Sequence changes in a minibinder against signal recognition particle 9 kDa protein

The target is signal recognition particle 9 kDa protein.

Target sequence: MPYYQTWEEFARAAEKLYLADPMKVRVVLKYRHCDGNLCIKVTDNAVCLQYKTDQAQDVKKIEKLHGKLMRLMVSKETHSGSMETD

Starting binder sequence: LLEFLKLFKSEEERQEYIHMMKIQHAQEQQQQFNEFKRRFYRMIENGPEEEEIELPLPLMLSFLQ

Here is the predicted structure of the unmutated complex.
């Protein structure tokens, strides 16, 4: 099962999966103390996207992704709003 | 939910209600993420050798479709 090599590719795939069916998507973090690795999994029970890191602070990247998903679901979910939010 | 929404006298009132519900759900999701973050840091500090935790994601938008 392949891990994404970069956060950017992983995050893009996760957003796409989430927006396709938000009700199915789960985000799971797995941490191992023996090597300090954090595995991040985003799945809808059919597709499983994985990213591994040895930087526990990468949870902040997950926070930014989570916030972006929340904004998309709460607002009008597009850039078709006003040109500048000012 | 559809029957409740028909009680609104105008489309503007209905859209205001839906907008407020979206904001309320977003606030709840932020609280859940903060709890998730606390569990995550506890897991790193004192958790078992290997542990999985799940980040809850919003479910509210299903009723708006």
């Amino acid at each position: 099962m392949p891990y994404y090599q970069t956060w950017e590719e992983f995050a893009r795939a996760a957003e796409k999966l989430y927006l396709a069916d938000p009700m199915k998507v789960r985000v799971v973090l797995k941490y191992r103390h023996c090597d300090g690795n954090l595995c991040i999994k985003v799945t809808d029970n059919a597709v499983c996207l994985q990213y591994k890191t040895d930087q526990a602070q990468d949870v902040k990247k997950i926070e930014k992704l989570h916030g972006k998903l929340m904004r998309l679901m709460v607002s009008k979910e597009t850039h078709s709003g006003s040109m500048e939010t000012d | 939910l559809l029957e409740f929404l028909k009680l609104f006298k105008s489309e503007e009132e209905r859209q205001e209600y839906i907008h407020m519900m979206k904001i309320q759900h977003a606030q709840e999701q932020q609280q859940q993420f903060n709890e998730f973050k606390r569990r995550f840091y506890r897991m790193i500090e004192n958790g078992p050798e290997e542990e999985e935790i799940e980040l809850p994601l919003p479910l509210m938008l299903s009723f708006l479709q």

Nothing here was measured: the structures and the effects on binding are all computed predictions.

Changing binder Phe40 to Gln, Leu55 to Lys and Leu57 to Tyr is likely detrimental to binding, relative to the start. Neither sequence gets a reliable placement on the target, so contacts cannot explain this. The start remains the working design.

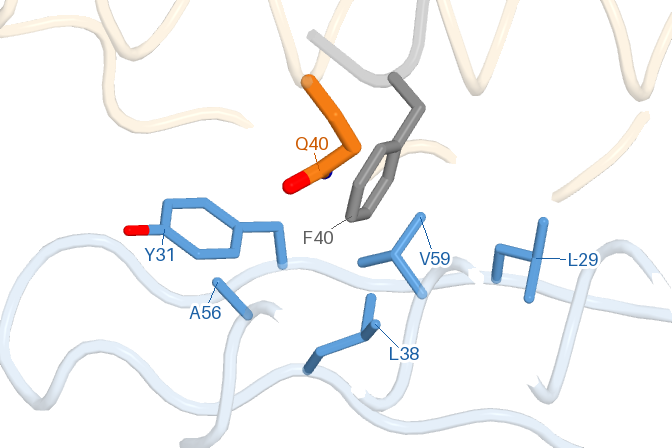
Binder Phe40 to Gln near target Tyr31, Leu38 and Val59, with the old side chain gray, the new one orange and target residues blue. Each close-up shows one of several predicted models, with close polar atoms joined by dashes; the text follows the consensus of the predictions, so the two can differ.

With Tyr41 to Asp, Ile53 to Val and Leu55 to Phe, predicted binding stays about the same. The placement is still uncertain, and the changes are dropped.

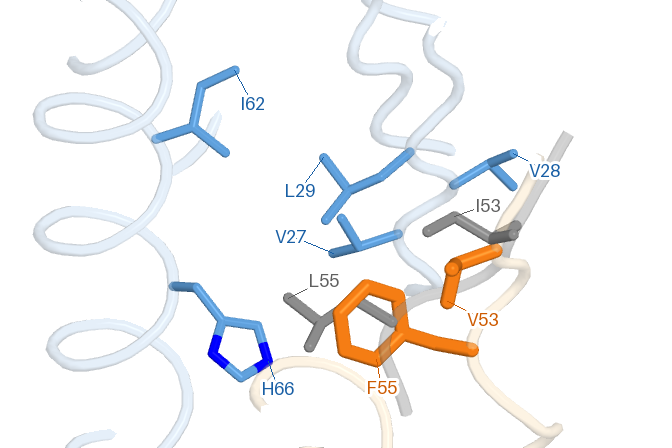
Binder Leu55 to Phe and Ile53 to Val, with target Val27, Leu29 and His66.

Leu57 to Val alone is predicted to be neutral. Again there is no trustworthy interface to read, and Leu57 stays.

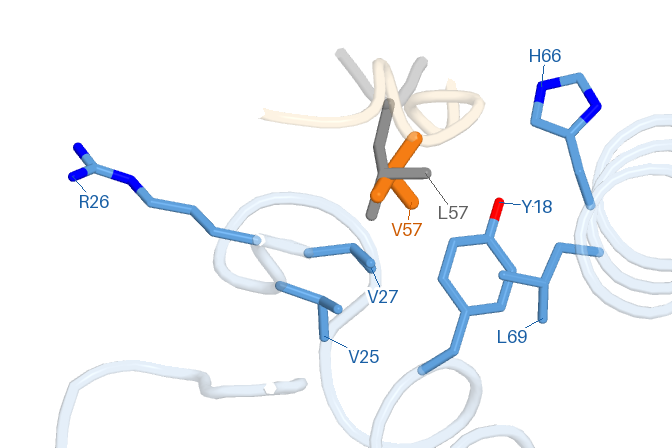
Binder Leu57 to Val, with target Tyr18, Val25 and Val27.

With Gln29 to Leu, Phe40 to Ile and Met43 to Ser, the binder is expected to bind better, and a defined complex appears. On the binder's helix, Leu29 rests against target Met70 and Ile40 against target Tyr31 and Val59, while Ser43 has no consistent partner. Leucine plausibly suits a greasy methionine better than polar glutamine does, though no single change can take the credit. This becomes the working design.

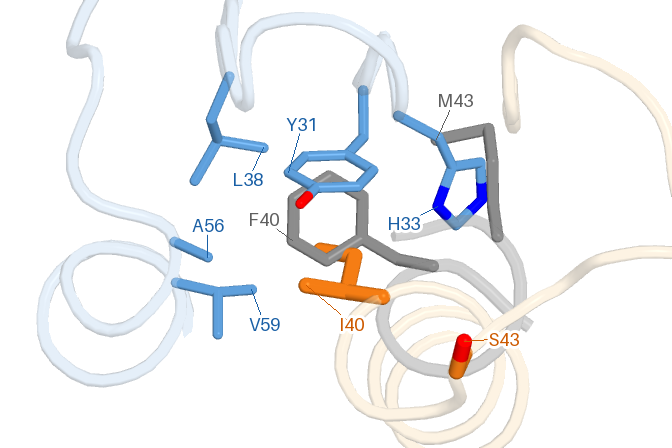
Binder Phe40 to Ile and Met43 to Ser, with the old binder overlaid on the new pose, near target Tyr31, His33 and Val59.

Glu54 to Asp with Met60 to Gly is likely beneficial for binding. On the binder's strand, the shorter Asp54 keeps the salt bridge to target Arg26 but leaves target Val28. Loop position 60 has no lasting contact either way. Binder Leu57 gains packing with target Tyr18 and a backbone hydrogen bond to target Val25, suggesting a better seated strand, and binder Gln30 reaches target Met70. Both changes are kept.

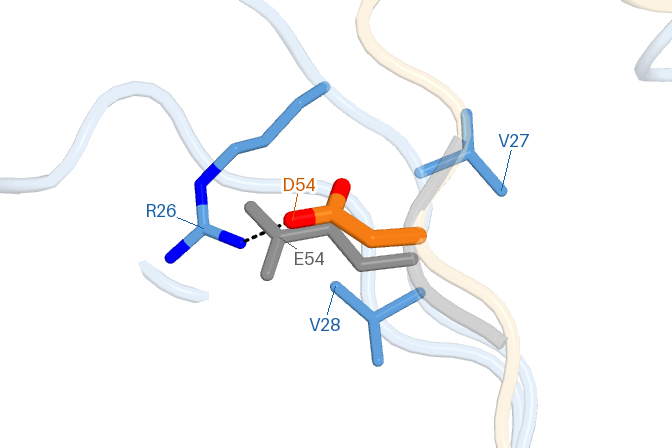
Binder Glu54 to Asp, with target Arg26 and Val28.

With Lys22 to Phe and Ile53 to Phe, predicted binding goes down sharply. Helix residue Lys22 had touched target Val74, while strand residue Ile53 had packed and paired backbones with target Leu29. The mutant can no longer be placed reliably. Either bulky ring might be hard to accommodate, and neither is kept.

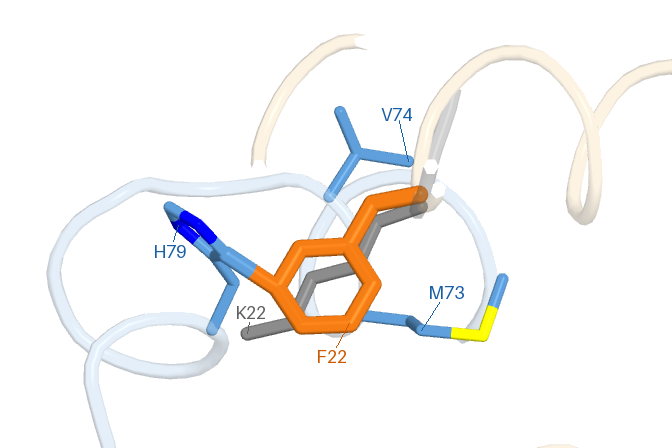
Binder Lys22 to Phe, with target Met73, Val74 and His79.

Applied to the working design, Pro58 to Asn is predicted to help. At the strand's end, proline lay against target Met23 and Lys24. Asparagine keeps the Met23 contact and hydrogen bonds to its backbone, while binder Leu57 gains packing with target Val25 and Val27. Proline cannot donate a hydrogen bond and restricts the backbone, so replacing it may let the strand settle. Asn58 is carried forward.

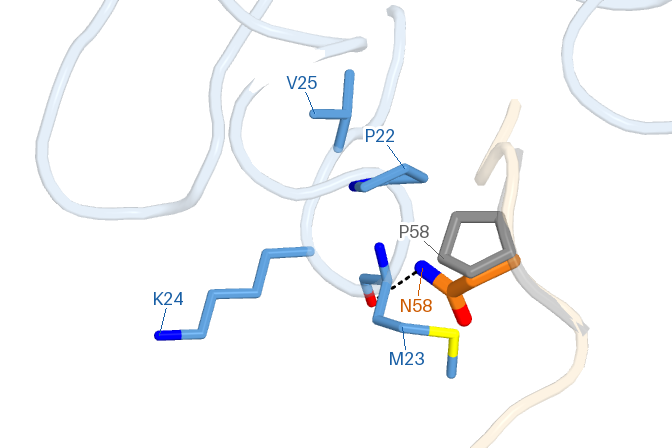
Binder Pro58 to Asn, with target Met23 and Lys24.

With Lys22 to Arg in place, the binder is expected to bind better. The side chain moves from target Val74 to pack and hydrogen bond with target His79, probably helped by arginine's reach and flat guanidinium group. This apparently outweighs the contacts lost between binder His19 and target Val74, and between binder Gln30 and target Glu63 and Met70. Arg22 is kept.

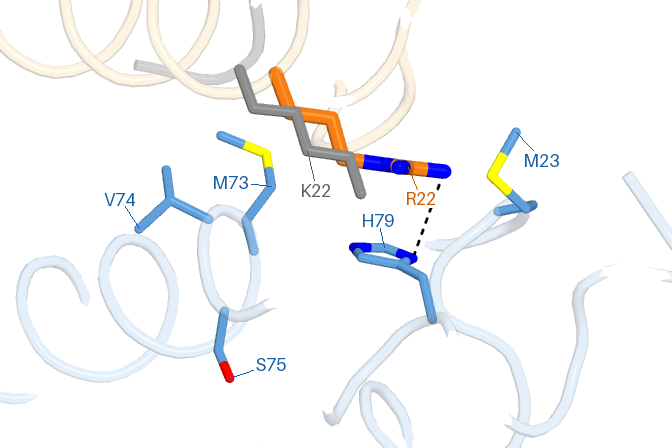
Binder Lys22 to Arg, with target Val74 and His79.

Reverting binder Leu29 to Gln, Ile40 to Phe and Asp54 to Glu is likely very detrimental to binding. Gln29 keeps target Met70 but loses Met73, and Glu54 trades the salt bridge with target Arg26 for contact with Val28. Phe40 additionally reaches target Leu38 and Ala56, yet binder Phe36 loses target Tyr31 and binder Arg22 loses target His79. The blame cannot be divided, and the mutant is discarded.

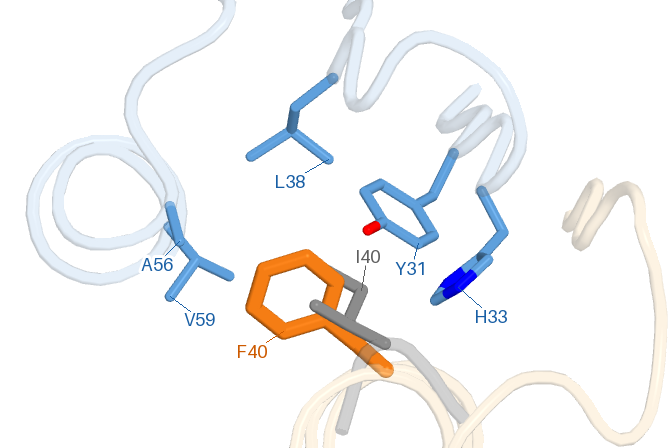
Binder Ile40 to Phe, with target Tyr31, Leu38, Ala56 and Val59.

With Phe36 to Ala and Glu51 to Asp, modelled binding falls steeply. From the helix, Phe36 had covered target Leu29, Lys30, Tyr31 and Leu38, and alanine holds none of them. Loop residue Asp51 keeps its backbone bond to target Tyr31 but loses glutamate's packing and its hydrogen bond to target His33. Uncovering the hydrophobic patch is a plausible cause. Neither change is kept.

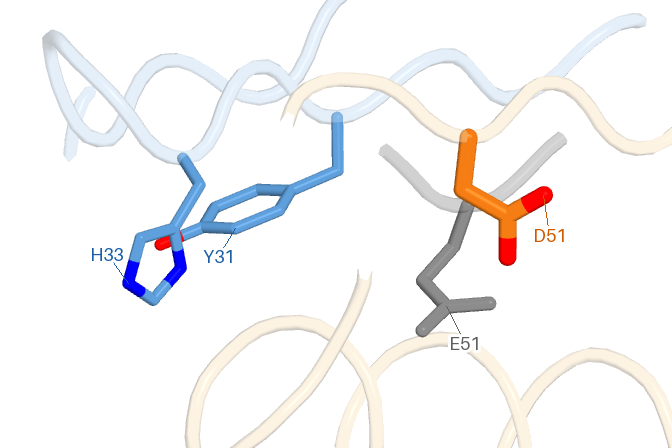
Binder Glu51 to Asp, with target Tyr31 and His33.

Asp54 to Glu alone is predicted to be neutral. Both acids form the salt bridge with target Arg26, and glutamate's extra packing there and on target Val28 brings no clear gain. By itself, then, this change does not explain the triple reversion's result. Asp54 stays.

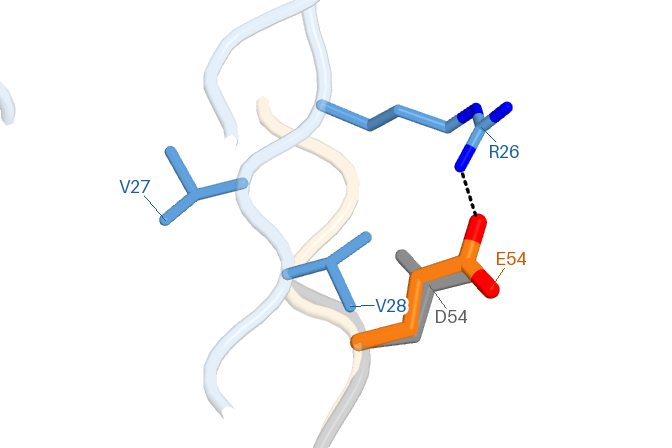
Binder Asp54 to Glu, with target Arg26 and Val28.

With Phe36 to Val, Glu49 to Ser and Leu61 to Glu, the binder is expected to bind much worse. Valine only grazes target Leu29, and loop residue Ser49 loses the hydrogen bonds to target His33 and Cys34. Glu61 gains a backbone bond to target Pro22, but the binder shifts and its Glu51 unpairs from target Tyr31. Shrinking position 36 is again a suspect, and the mutant is dropped.

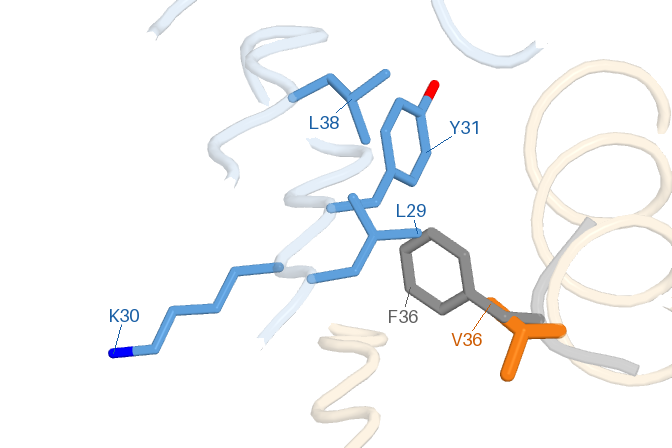
Binder Phe36 to Val, with target Leu29, Tyr31 and Leu38.

The helix changes His19 to Arg, Arg22 to Lys and Phe33 to Leu are likely detrimental to binding. Arg19 loses target Lys76, and Lys22 exchanges target His79 for Met73 and Val74, undoing an earlier favorable change. Leu33 keeps target Glu63 and His66 but misses Leu29 and Ile62, the hydrophobic part of that target site. The working design stands.

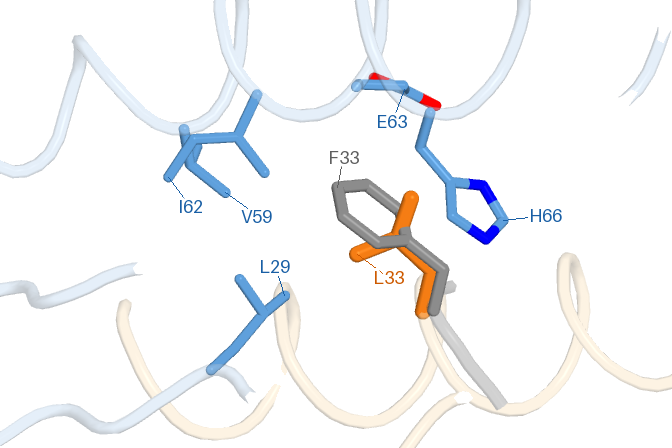
Binder Phe33 to Leu, with target Leu29, Ile62, Glu63 and His66.

With Arg14 to Lys, predicted binding stays put. This helix arginine only brushes target Asp86 and lysine has no regular partner, so little seems to be at stake. Arg14 stays.

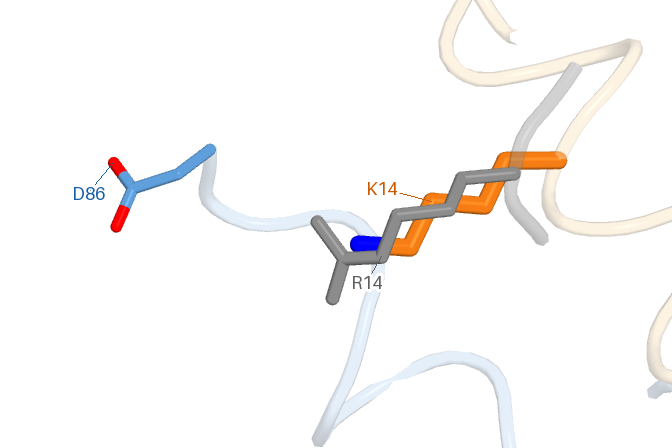
Binder Arg14 to Lys, with target Asp86.

Together, Lys37 to Arg, Glu51 to Asp and Pro56 to Lys are predicted to be beneficial. Arg37 on the helix keeps the salt bridge to target Glu63, Asp51 moves its backbone pairing from target Tyr31 to His33, and Lys56 lies against target Val28, where proline had only skimmed target Val25 and Arg26. The binder shifts, gaining hydrogen bonds from Gln30 to target His66 and from Ser43 to target His33, while its Phe36 and Ile40 lose some packing. Removing another proline may let the strand pair in a new register, though that change is not isolated. All three enter the working design.

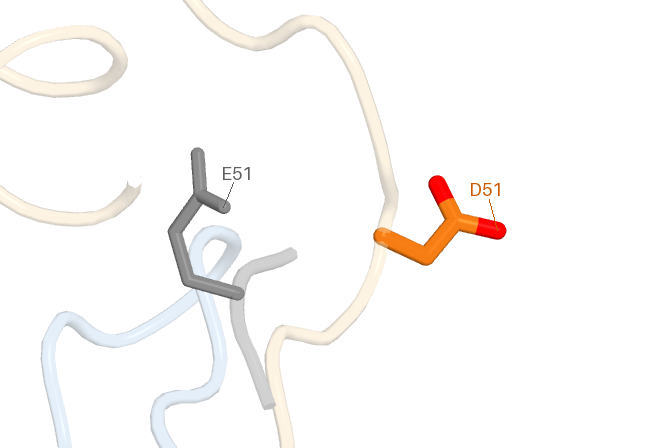
Binder Glu51 to Asp, with the old binder overlaid on the new pose and no target residue near enough to draw.

With Gln15 to Tyr and Phe36 to Leu, the binder is expected to bind worse. Helix position 15 is marginal to the interface either way, while Leu36 keeps target Leu29 but loses Leu38. A new salt bridge from binder Glu16 to target Lys76 does not rescue it. Even leucine may be too small here, and the mutant is dropped.

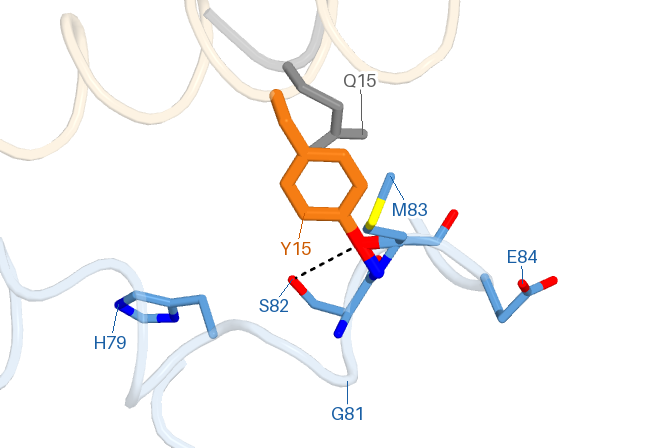
Binder Gln15 to Tyr, with target His79 and Met83.

Arg14 to Lys, Ile44 to Glu and Asn58 to Thr together likely weaken binding. Position 14 remains without a partner, Glu44 on the helix gains a hydrogen bond to target Tyr31, and Thr58 loosens the contact with target Arg26. That loosening, or the cost of partly burying a charge, could be responsible. None is kept.

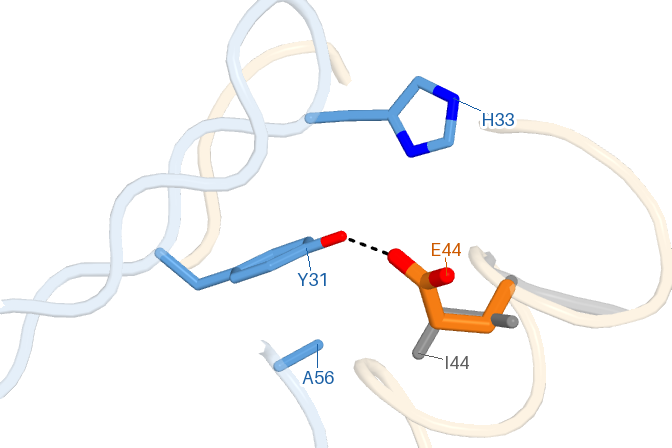
Binder Ile44 to Glu, with target Tyr31, His33 and Ala56.

With Leu59 to Tyr, computed binding goes down. This loop leucine sits among target Tyr18, Val25, Val27 and Met73. Tyrosine keeps those and adds target Leu69, Met70 and a hydrogen bond to His66. However, binder Gln30 loses its own bond to that histidine, and binder Leu57 loses its packing with target Val27. The larger ring seems to displace its neighbors, so Leu59 stays.

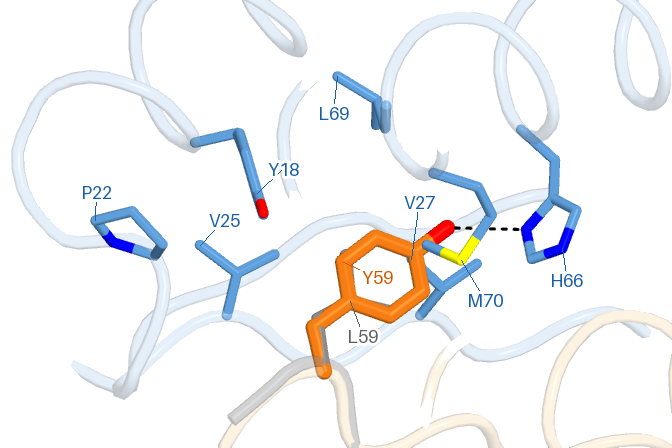
Binder Leu59 to Tyr, with target Tyr18, Val25, Val27 and His66.

Ile40 to Phe, Asp51 to His and Asp54 to Phe are jointly predicted to be neutral. Phe40 extends from target Tyr31 to Leu38, Ala56 and Val59, His51 keeps the backbone bond to target His33, and position 54 moves from target Lys30 to Val28. Binder Glu16 gains a salt bridge to target Lys76, but the strand loses other packing and binder Lys56 approaches the like-charged target Arg26. Gains and losses may cancel, and the working design is unchanged.

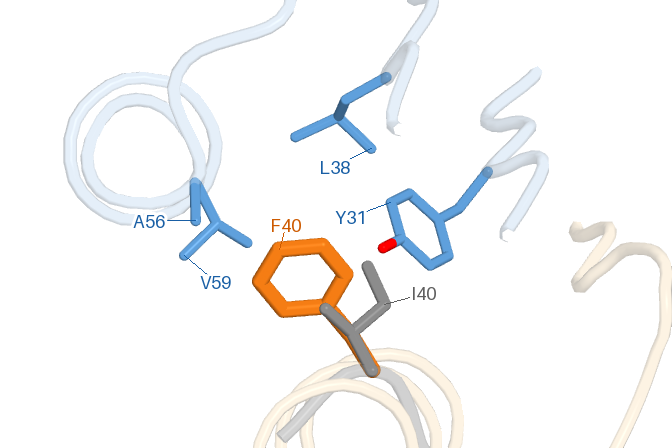
Binder Ile40 to Phe, with target Tyr31, Leu38, Ala56 and Val59.

The best design overall differs from the start by Arg22, Leu29, Arg37, Ile40, Ser43, Asp51, Asp54, Lys56, Asn58 and Gly60. It is predicted to bind far better, with a confidently modelled interface.

Final binder sequence: LLEFLKLFKSEEERQEYIHMMRIQHAQELQQQFNEFRRRIYRSIENGPEEDEIDLKLNLGLSFLQ

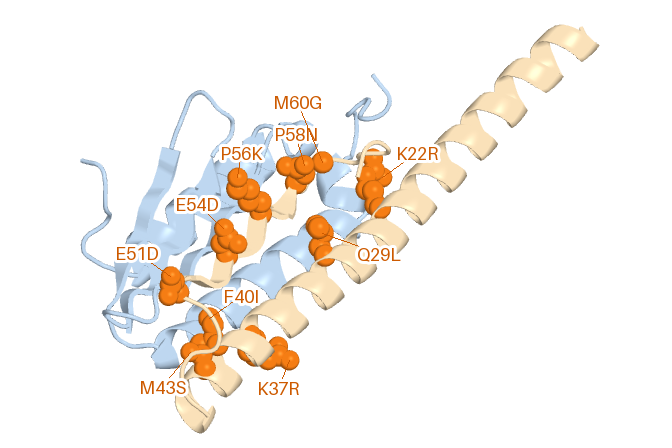
The final complex, with the target pale blue, the binder pale orange and side chains that differ from the start as orange spheres.

The predictions favor a binder that pairs backbones with the target's strand and lays a helix alongside. Binder positions 51, 53, 55, 57 and 59 hydrogen bond to target His33, Tyr31, Leu29, Val27 and Val25 respectively, with aliphatic side chains at the last four. Both mutants that remove a proline from this stretch improve predicted binding.

On the binder's helix, the favored design has Phe33 and Phe36 over target Leu29, Leu38 and Ile62, leucine at 29 against target Met70, and a hydrophobic residue at 40 against target Tyr31. Around that core, binder Arg22 bonds to target His79, Gln30 to target His66 and Arg37 to target Glu63. Of these helix choices, only arginine at 22 is supported by a change made alone.

The predictions argue against tyrosine at binder position 59 and, on evidence from combined changes, against shrinking Phe33 or Phe36 or putting phenylalanine at both 22 and 53. A larger side chain that touches more of the target need not improve predicted binding if its neighbors lose their hold.